Side-chain substitutions in a minibinder against the protease Prp

The target is the ribosomal processing cysteine protease Prp from a Bacillota bacterium: MTKIRLFFNGNDIIGFSAEGHTGFADRGEDIVCAAISVLTQTAVIGLQQELGLKVDVEIKDGLLQCRLPVQVDDRLWQQSQVILRVMYAGLRAILQEYGKQYLDIEEVEQCG

The starting binder has 90 residues: DSKEVKKIEEIGEKYLEKFEKADDSKEAKKIAKEFIKELKKFVKSKFLDRIIDIFDEIDIDDDRIAKRAILHLMKVALIIVAGELKKKSQ

In silico complex, binder last:
Amino acid sequence: MTKIRLFFNGNDIIGFSAEGHTGFADRGEDIVCAAISVLTQTAVIGLQQELGLKVDVEIKDGLLQCRLPVQVDDRLWQQSQVILRVMYAGLRAILQEYGKQYLDIEEVEQCG
Amino acid sequence: DSKEVKKIEEIGEKYLEKFEKADDSKEAKKIAKEFIKELKKFVKSKFLDRIIDIFDEIDIDDDRIAKRAILHLMKVALIIVAGELKKKSQ
Repeated sequence: MTKIRLFFNGNDIIGFSAEGHTGFADRGEDIVCAAISVLTQTAVIGLQQELGLKVDVEIKDGLLQCRLPVQVDDRLWQQSQVILRVMYAGLRAILQEYGKQYLDIEEVEQCG
Repeated sequence: DSKEVKKIEEIGEKYLEKFEKADDSKEAKKIAKEFIKELKKFVKSKFLDRIIDIFDEIDIDDDRIAKRAILHLMKVALIIVAGELKKKSQ
């Protein structure tokens, strides 16, 4: 099972983490894990390469964490939200199709 | 089996290229939806229906980032369909 946490400040997504693997199939053939990985990794790439944002990215065994920088220009901020909202929508679609045994999504409100 | 997977990959290459080259936002959305409808011919999946709904909710007018996000969803849909077809052959 992969656990996704989305960190919110109000209506804005300020970061996310992805932890674990899905167990849908063997690791080399796990389509749910592959789909989750594409959604999360392309979101990070979009933030870094398309927007040029200095995102705080931590990658270690079984964990990906990504946090947006503070003091981002309003236009870039809106664009980062498009990237993250589409990632979230794709993850929700995976959750609805395959169920909680493969993917769990938690919304976490951040204070300050 | 591998014939369907190859056909899906060919459909993917065609539609992804058409989508990236489309300058008109209406045409780009139409291409993305048509792509998903082509994938639905190979698998029965409510996931693909939800992807079409997401495309309708995203405004890509004058925003290359929104268009890029839709492109990534198209790629995810391709991965899911190809994977489902490969599991059927096992």

The site is a mostly helical surface of Prp. Its nonpolar residues include Ile31, Ala35, Val38, Leu39, Val82, Ile83, Val86 and Ile94, and its polar ones include Thr42, Glu50, Gln79, Glu97 and Tyr98. Nothing here was measured: all structures and outcomes come from a model that predicts structure. Each step alters the parent, meaning the best binder so far. The first parent is the starting binder, which the model cannot place reliably on Prp.

Glu84Ile, in the binder's fourth helix, is computed to be unfavorable. It trades an acid for a branched hydrocarbon, but neither version has a dependable position on the target, so contacts cannot explain the result.

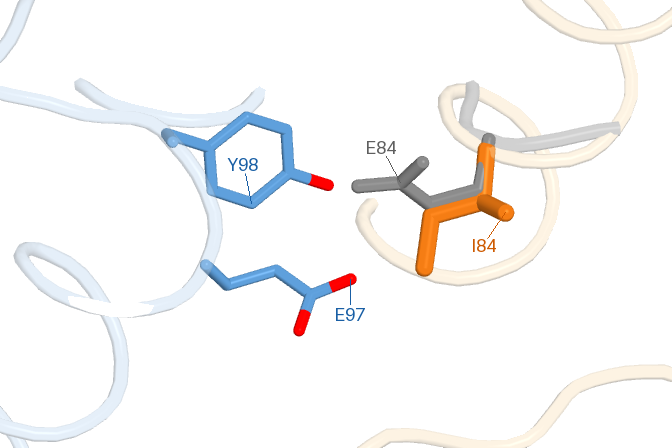
Glu84Ile near Prp Glu97 and Tyr98, with the old binder laid onto the new pose, the old side chain gray, the new one orange and target residues blue. Here and below, any dashes link polar atoms that lie close in one sampled model; a bond that most other predictions lack is treated as absent in the text.

Ser45Tyr/Lys46Asp/Ile65Ser also comes out unfavorable. It enlarges a loop residue, reverses a charge in the third helix and makes a position in the fourth helix polar. Placement stays uncertain, and the effects cannot be separated.

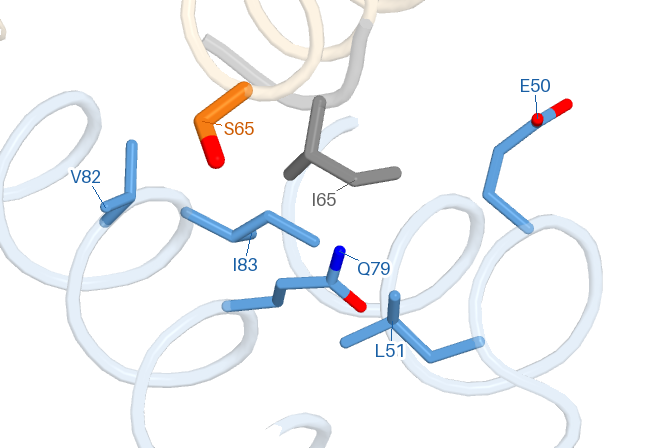
Ile65Ser with Prp Glu50, Leu51, Gln79, Val82 and Ile83.

For Phe47Tyr, the computed effect is unfavorable. The substitution adds a hydroxyl to an aromatic ring in the third helix, and there is still no trustworthy interface to interpret.

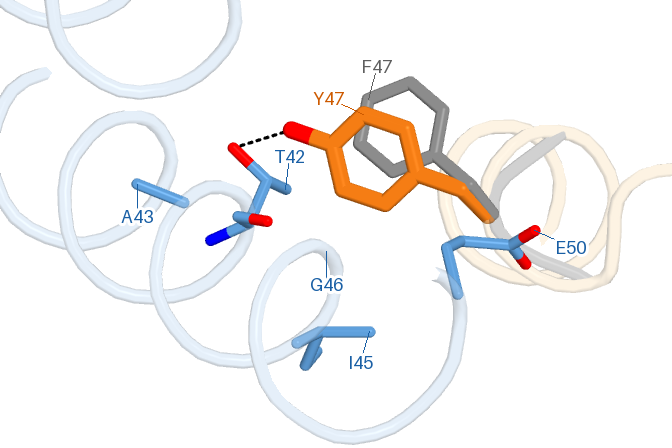
Phe47Tyr near Prp Thr42, Ile45 and Glu50, with the old binder laid onto the new pose.

Ile65Leu is computed to be unfavorable, although it only moves the branch point of the side chain. The binding mode remains unresolved, and so does the reason.

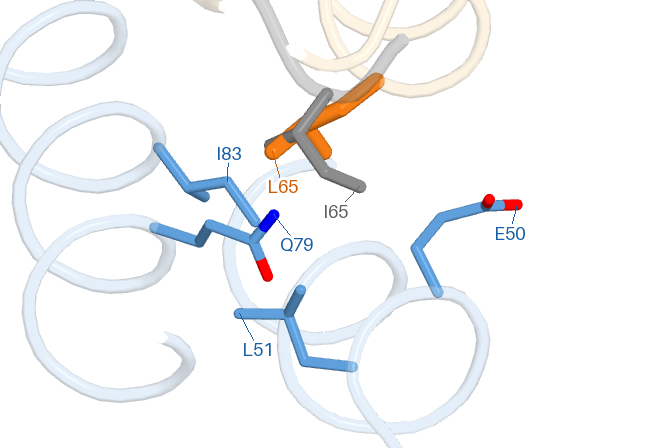
Ile65Leu with Prp Glu50, Leu51, Gln79 and Ile83.

Together, Ile58Ala/Gly83Val/Lys87Arg prove unfavorable in the model. A loop side chain shrinks, while the fourth helix gains bulk and swaps one basic residue for another. No reliable contacts emerge to single out a cause.

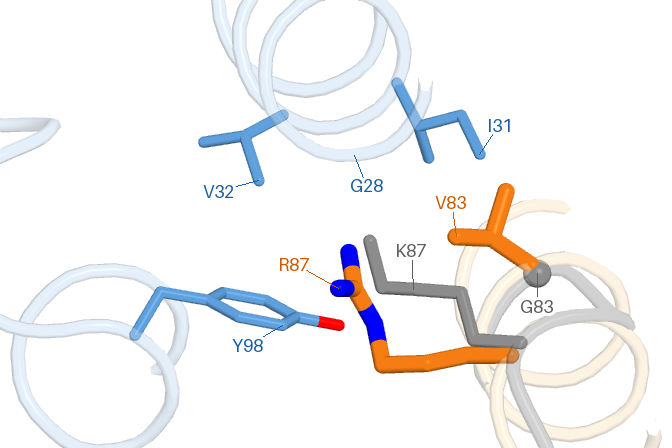
Gly83Val and Lys87Arg near Prp Ile31, Val32 and Tyr98, with the old binder laid onto the new pose.

Ile58Leu is computed to be about neutral. The loop keeps a nonpolar residue of the same size, the binder still finds no definite position, and the parent stays.

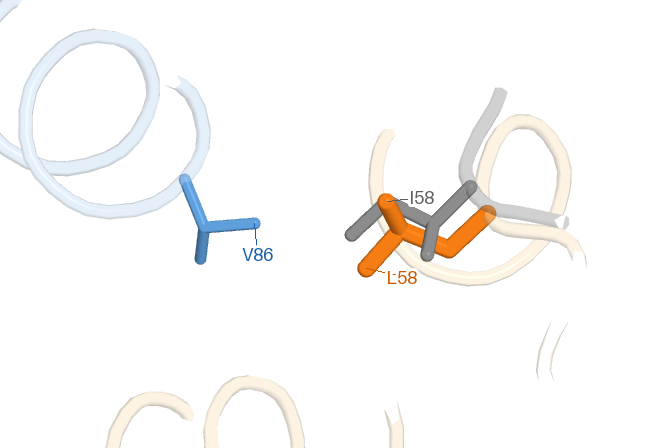
Ile58Leu beside Prp Val86.

His72Ala is computed to be favorable and becomes the parent. The binder now settles on the target, with Ala72 of its fourth helix against Prp Thr42. A plausible inference is that the histidine ring holds the helix away from the surface, whereas a methyl group lets it lie close.

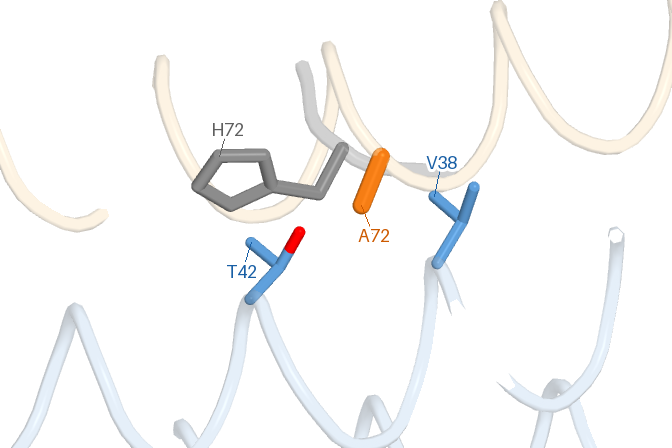
His72Ala with Prp Val38 and Thr42.

With Val76Leu, the prediction is strongly unfavorable. The parent's Val76, one helical turn from Ala72, nestles against Prp Ala35, Val38 and Leu39. With leucine, the model can no longer place the binder reliably, which suggests too little room for a longer side chain.

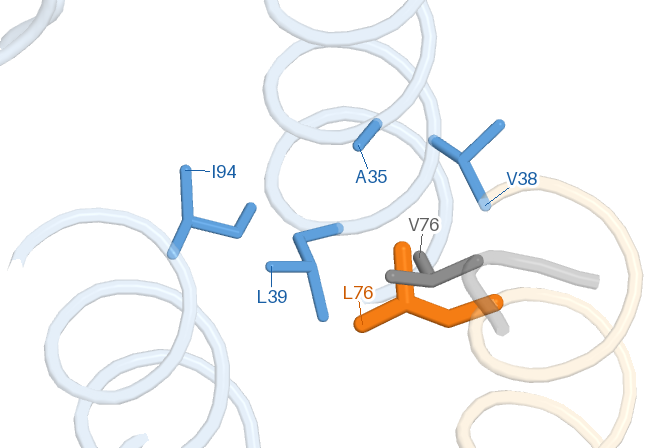
Val76Leu with Prp Ala35, Val38, Leu39 and Ile94.

Ile65His is computed to be highly unfavorable. Ile65 rests on Prp Leu51 and Ile83, and histidine leaves the whole arrangement uncertain. A flat, polar ring probably suits this hydrocarbon patch poorly in both shape and chemistry.

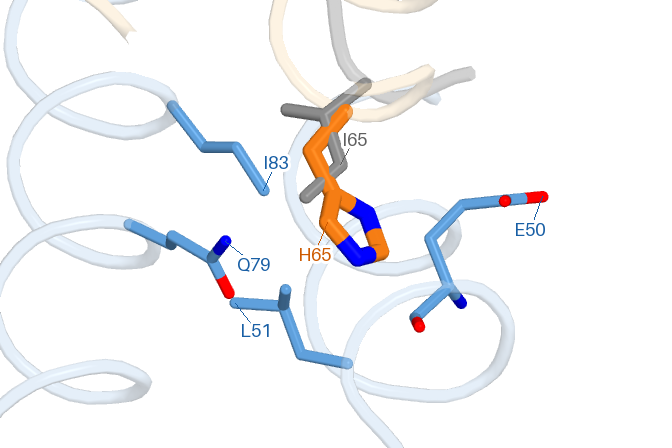
Ile65His with Prp Glu50, Leu51, Gln79 and Ile83.

Arg68Val/Val76Ala/Glu84Gln, all in the fourth helix, gives a favorable computed result and is carried forward. Arg68 touches Prp Thr42 and forms a salt bridge with Glu50, whereas Val68 keeps only a packing contact with Glu50. Ala76 still meets Leu39 but gives up Ala35 and Val38, and the binder's Ile79 now reaches Val38. Gln84 preserves the hydrogen bond to Prp Tyr98 without putting a negative charge near Glu97. Closer seating and less repulsion could both contribute, though no single substitution can take the credit. The design improves even though a salt bridge is lost.

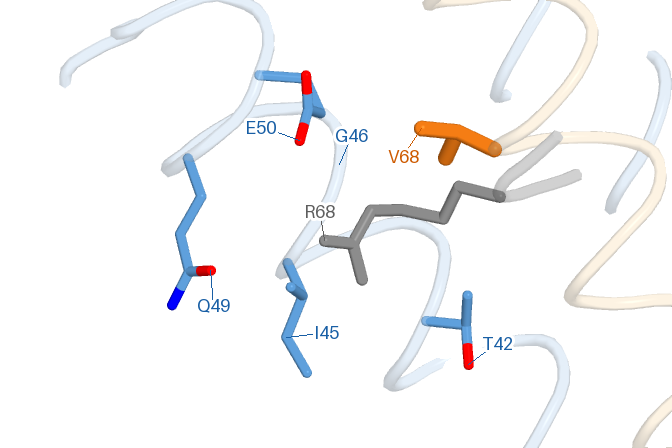
Arg68Val with Prp Thr42, Gly46, Gln49 and Glu50.

Ile65Val/Ile79Val/Gln84Glu makes little computed difference, so the parent is retained. Val65 keeps Prp Gln79 and Val82 but loses Leu51 and Ile83. The binder's Val79 holds on to Ala34 and exchanges Val38 for Ala35. Glu84 still hydrogen bonds to Tyr98 and also lies against that ring and Ile31. Gains and losses may cancel, but the result cautions against crediting the previous improvement to charge removal alone.

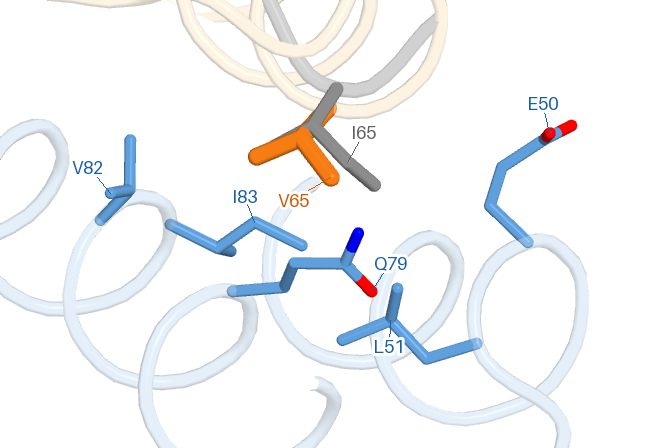
Ile65Val with Prp Leu51, Gln79, Val82 and Ile83.

Ile58Trp is computed to be very unfavorable. The loop's Ile58 leans on Prp Val86, and tryptophan leaves the binder without a settled position. Its double ring is probably too bulky for the space.

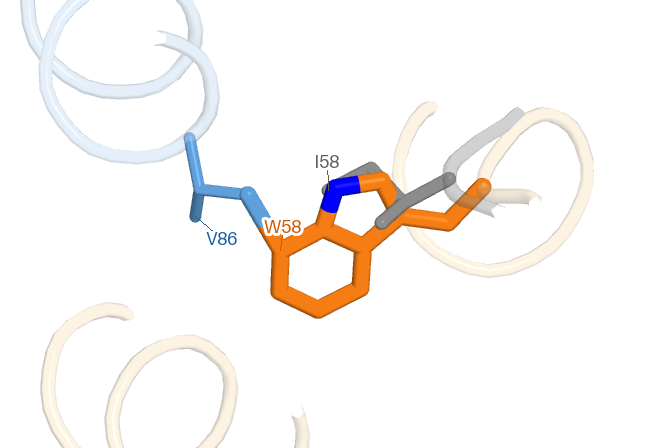
Ile58Trp beside Prp Val86.

The model finds Leu73Met strongly unfavorable. Leu73, in the fourth helix, also contacts Prp Val86, and reliable placement is lost with methionine. Both residues are nonpolar, so the compact, branched shape of leucine may be what matters.

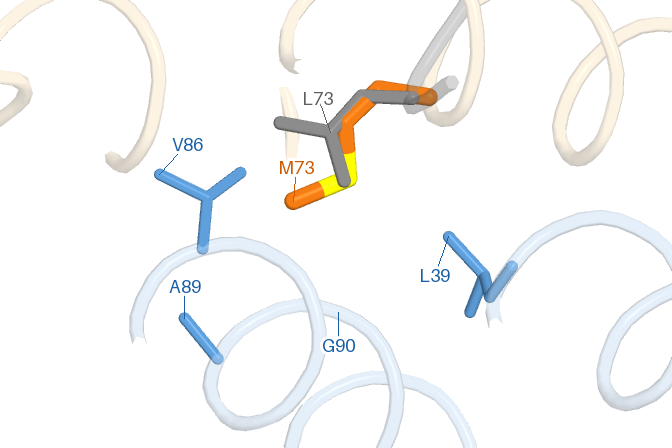
Leu73Met with Prp Leu39, Val86, Ala89 and Gly90.

Ile60Thr is computed to be strongly favorable, making it the new parent. Ile60, in the loop before the fourth helix, touches Prp Val82. Threonine keeps that contact and adds a hydrogen bond to Prp Gln79, while the binder's Asp62 loses its own bond to that residue. Threonine seems suited to this boundary between polar and nonpolar surface because it carries both a hydroxyl and a methyl group. Since the hydrogen bond changes hands, however, the contacts only partly explain so large a gain.

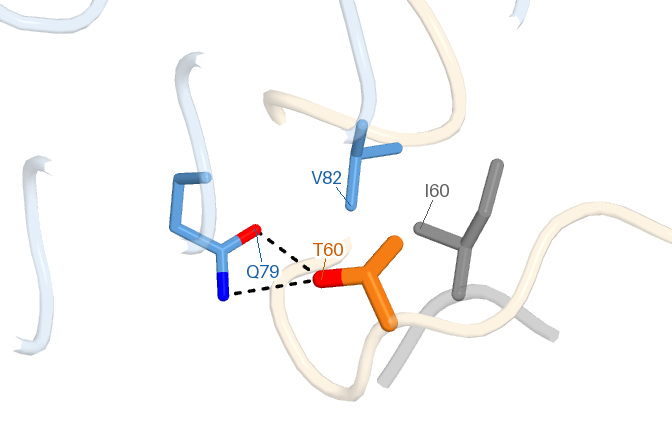
Ile60Thr with Prp Gln79 and Val82.

Arg50Asn, in the third helix, is essentially neutral in the prediction and is not adopted. Both side chains touch Prp Ala93, and asparagine adds a hydrogen bond to Gln96. An exposed hydrogen bond competes with water, which may be why it brings no clear benefit.

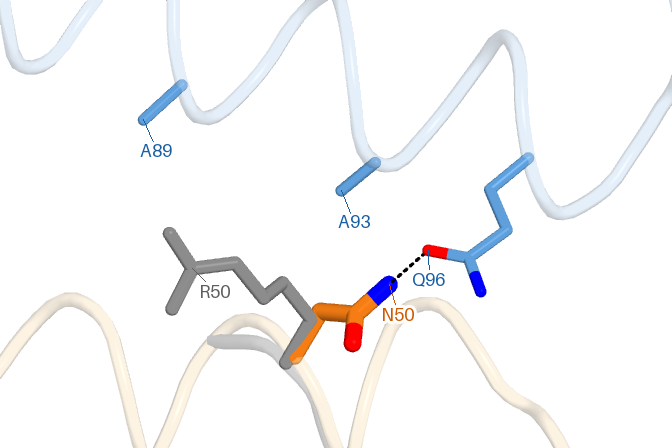
Arg50Asn with Prp Ala89, Ala93 and Gln96.

Gly83Asn is computed to be markedly unfavorable. Gly83, in the fourth helix, only grazes Prp Ile31. Asparagine presses against it, and the binder's Val68 gains a contact with Gly46, yet the design fares much worse. Crowding or a poorly satisfied amide could be responsible. The earlier set containing Gly83Val is consistent with crowding but does not isolate it.

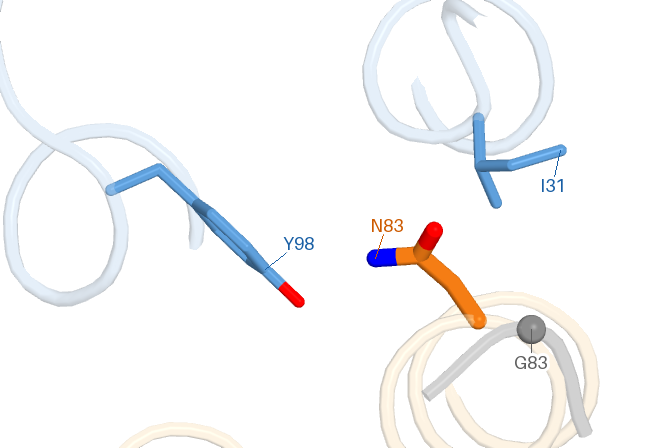
Gly83Asn with Prp Ile31 and Tyr98.

The best design carries Ile60Thr/Arg68Val/His72Ala/Val76Ala/Glu84Gln. It is computed to be far more favorable than the start and has a confidently predicted interface: DSKEVKKIEEIGEKYLEKFEKADDSKEAKKIAKEFIKELKKFVKSKFLDRIIDIFDEIDTDDDRIAKVAILALMKAALIIVAGQLKKKSQ

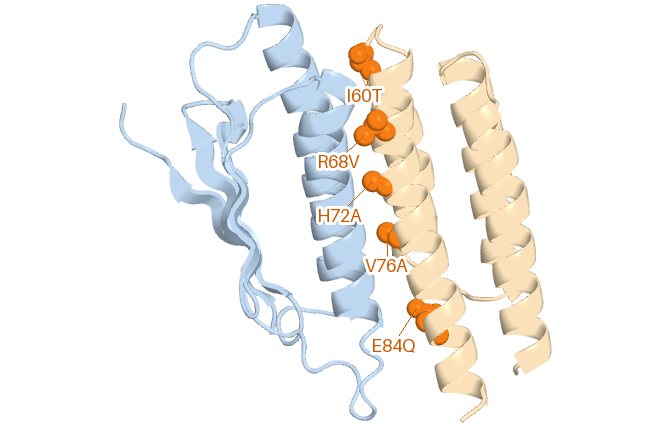
The final complex, with Prp pale blue, the binder pale orange and side chains that differ from the start as orange spheres.

Against Prp, the predictions favor a closely seated helix with small side chains at its center: binder Ala72 against target Thr42, and Ala76 against Leu39. Branched nonpolar residues surround them. Binder Ile65 covers target Leu51, Val82 and Ile83; Ile58 and Leu73 meet Val86; Ile79 lies over Ala34, Ala35 and Val38; and Ile80 reaches Ala35, Ile94 and Tyr98. From the third helix, Phe47 adds packing against target Ala93, Ile94 and Glu97.

At the edges, the modelled interface pairs binder Thr60 with target Gln79, Arg64 with Glu50, the Lys46 backbone with Glu97, and Gln84 with Tyr98, where glutamate also serves in one combination. The predictions disfavor histidine at binder positions 65 and 72, tryptophan at 58, methionine at 73, leucine at 76 and asparagine in place of Gly83. Overall, they favor a close fit of shape over added bulk or extra contacts.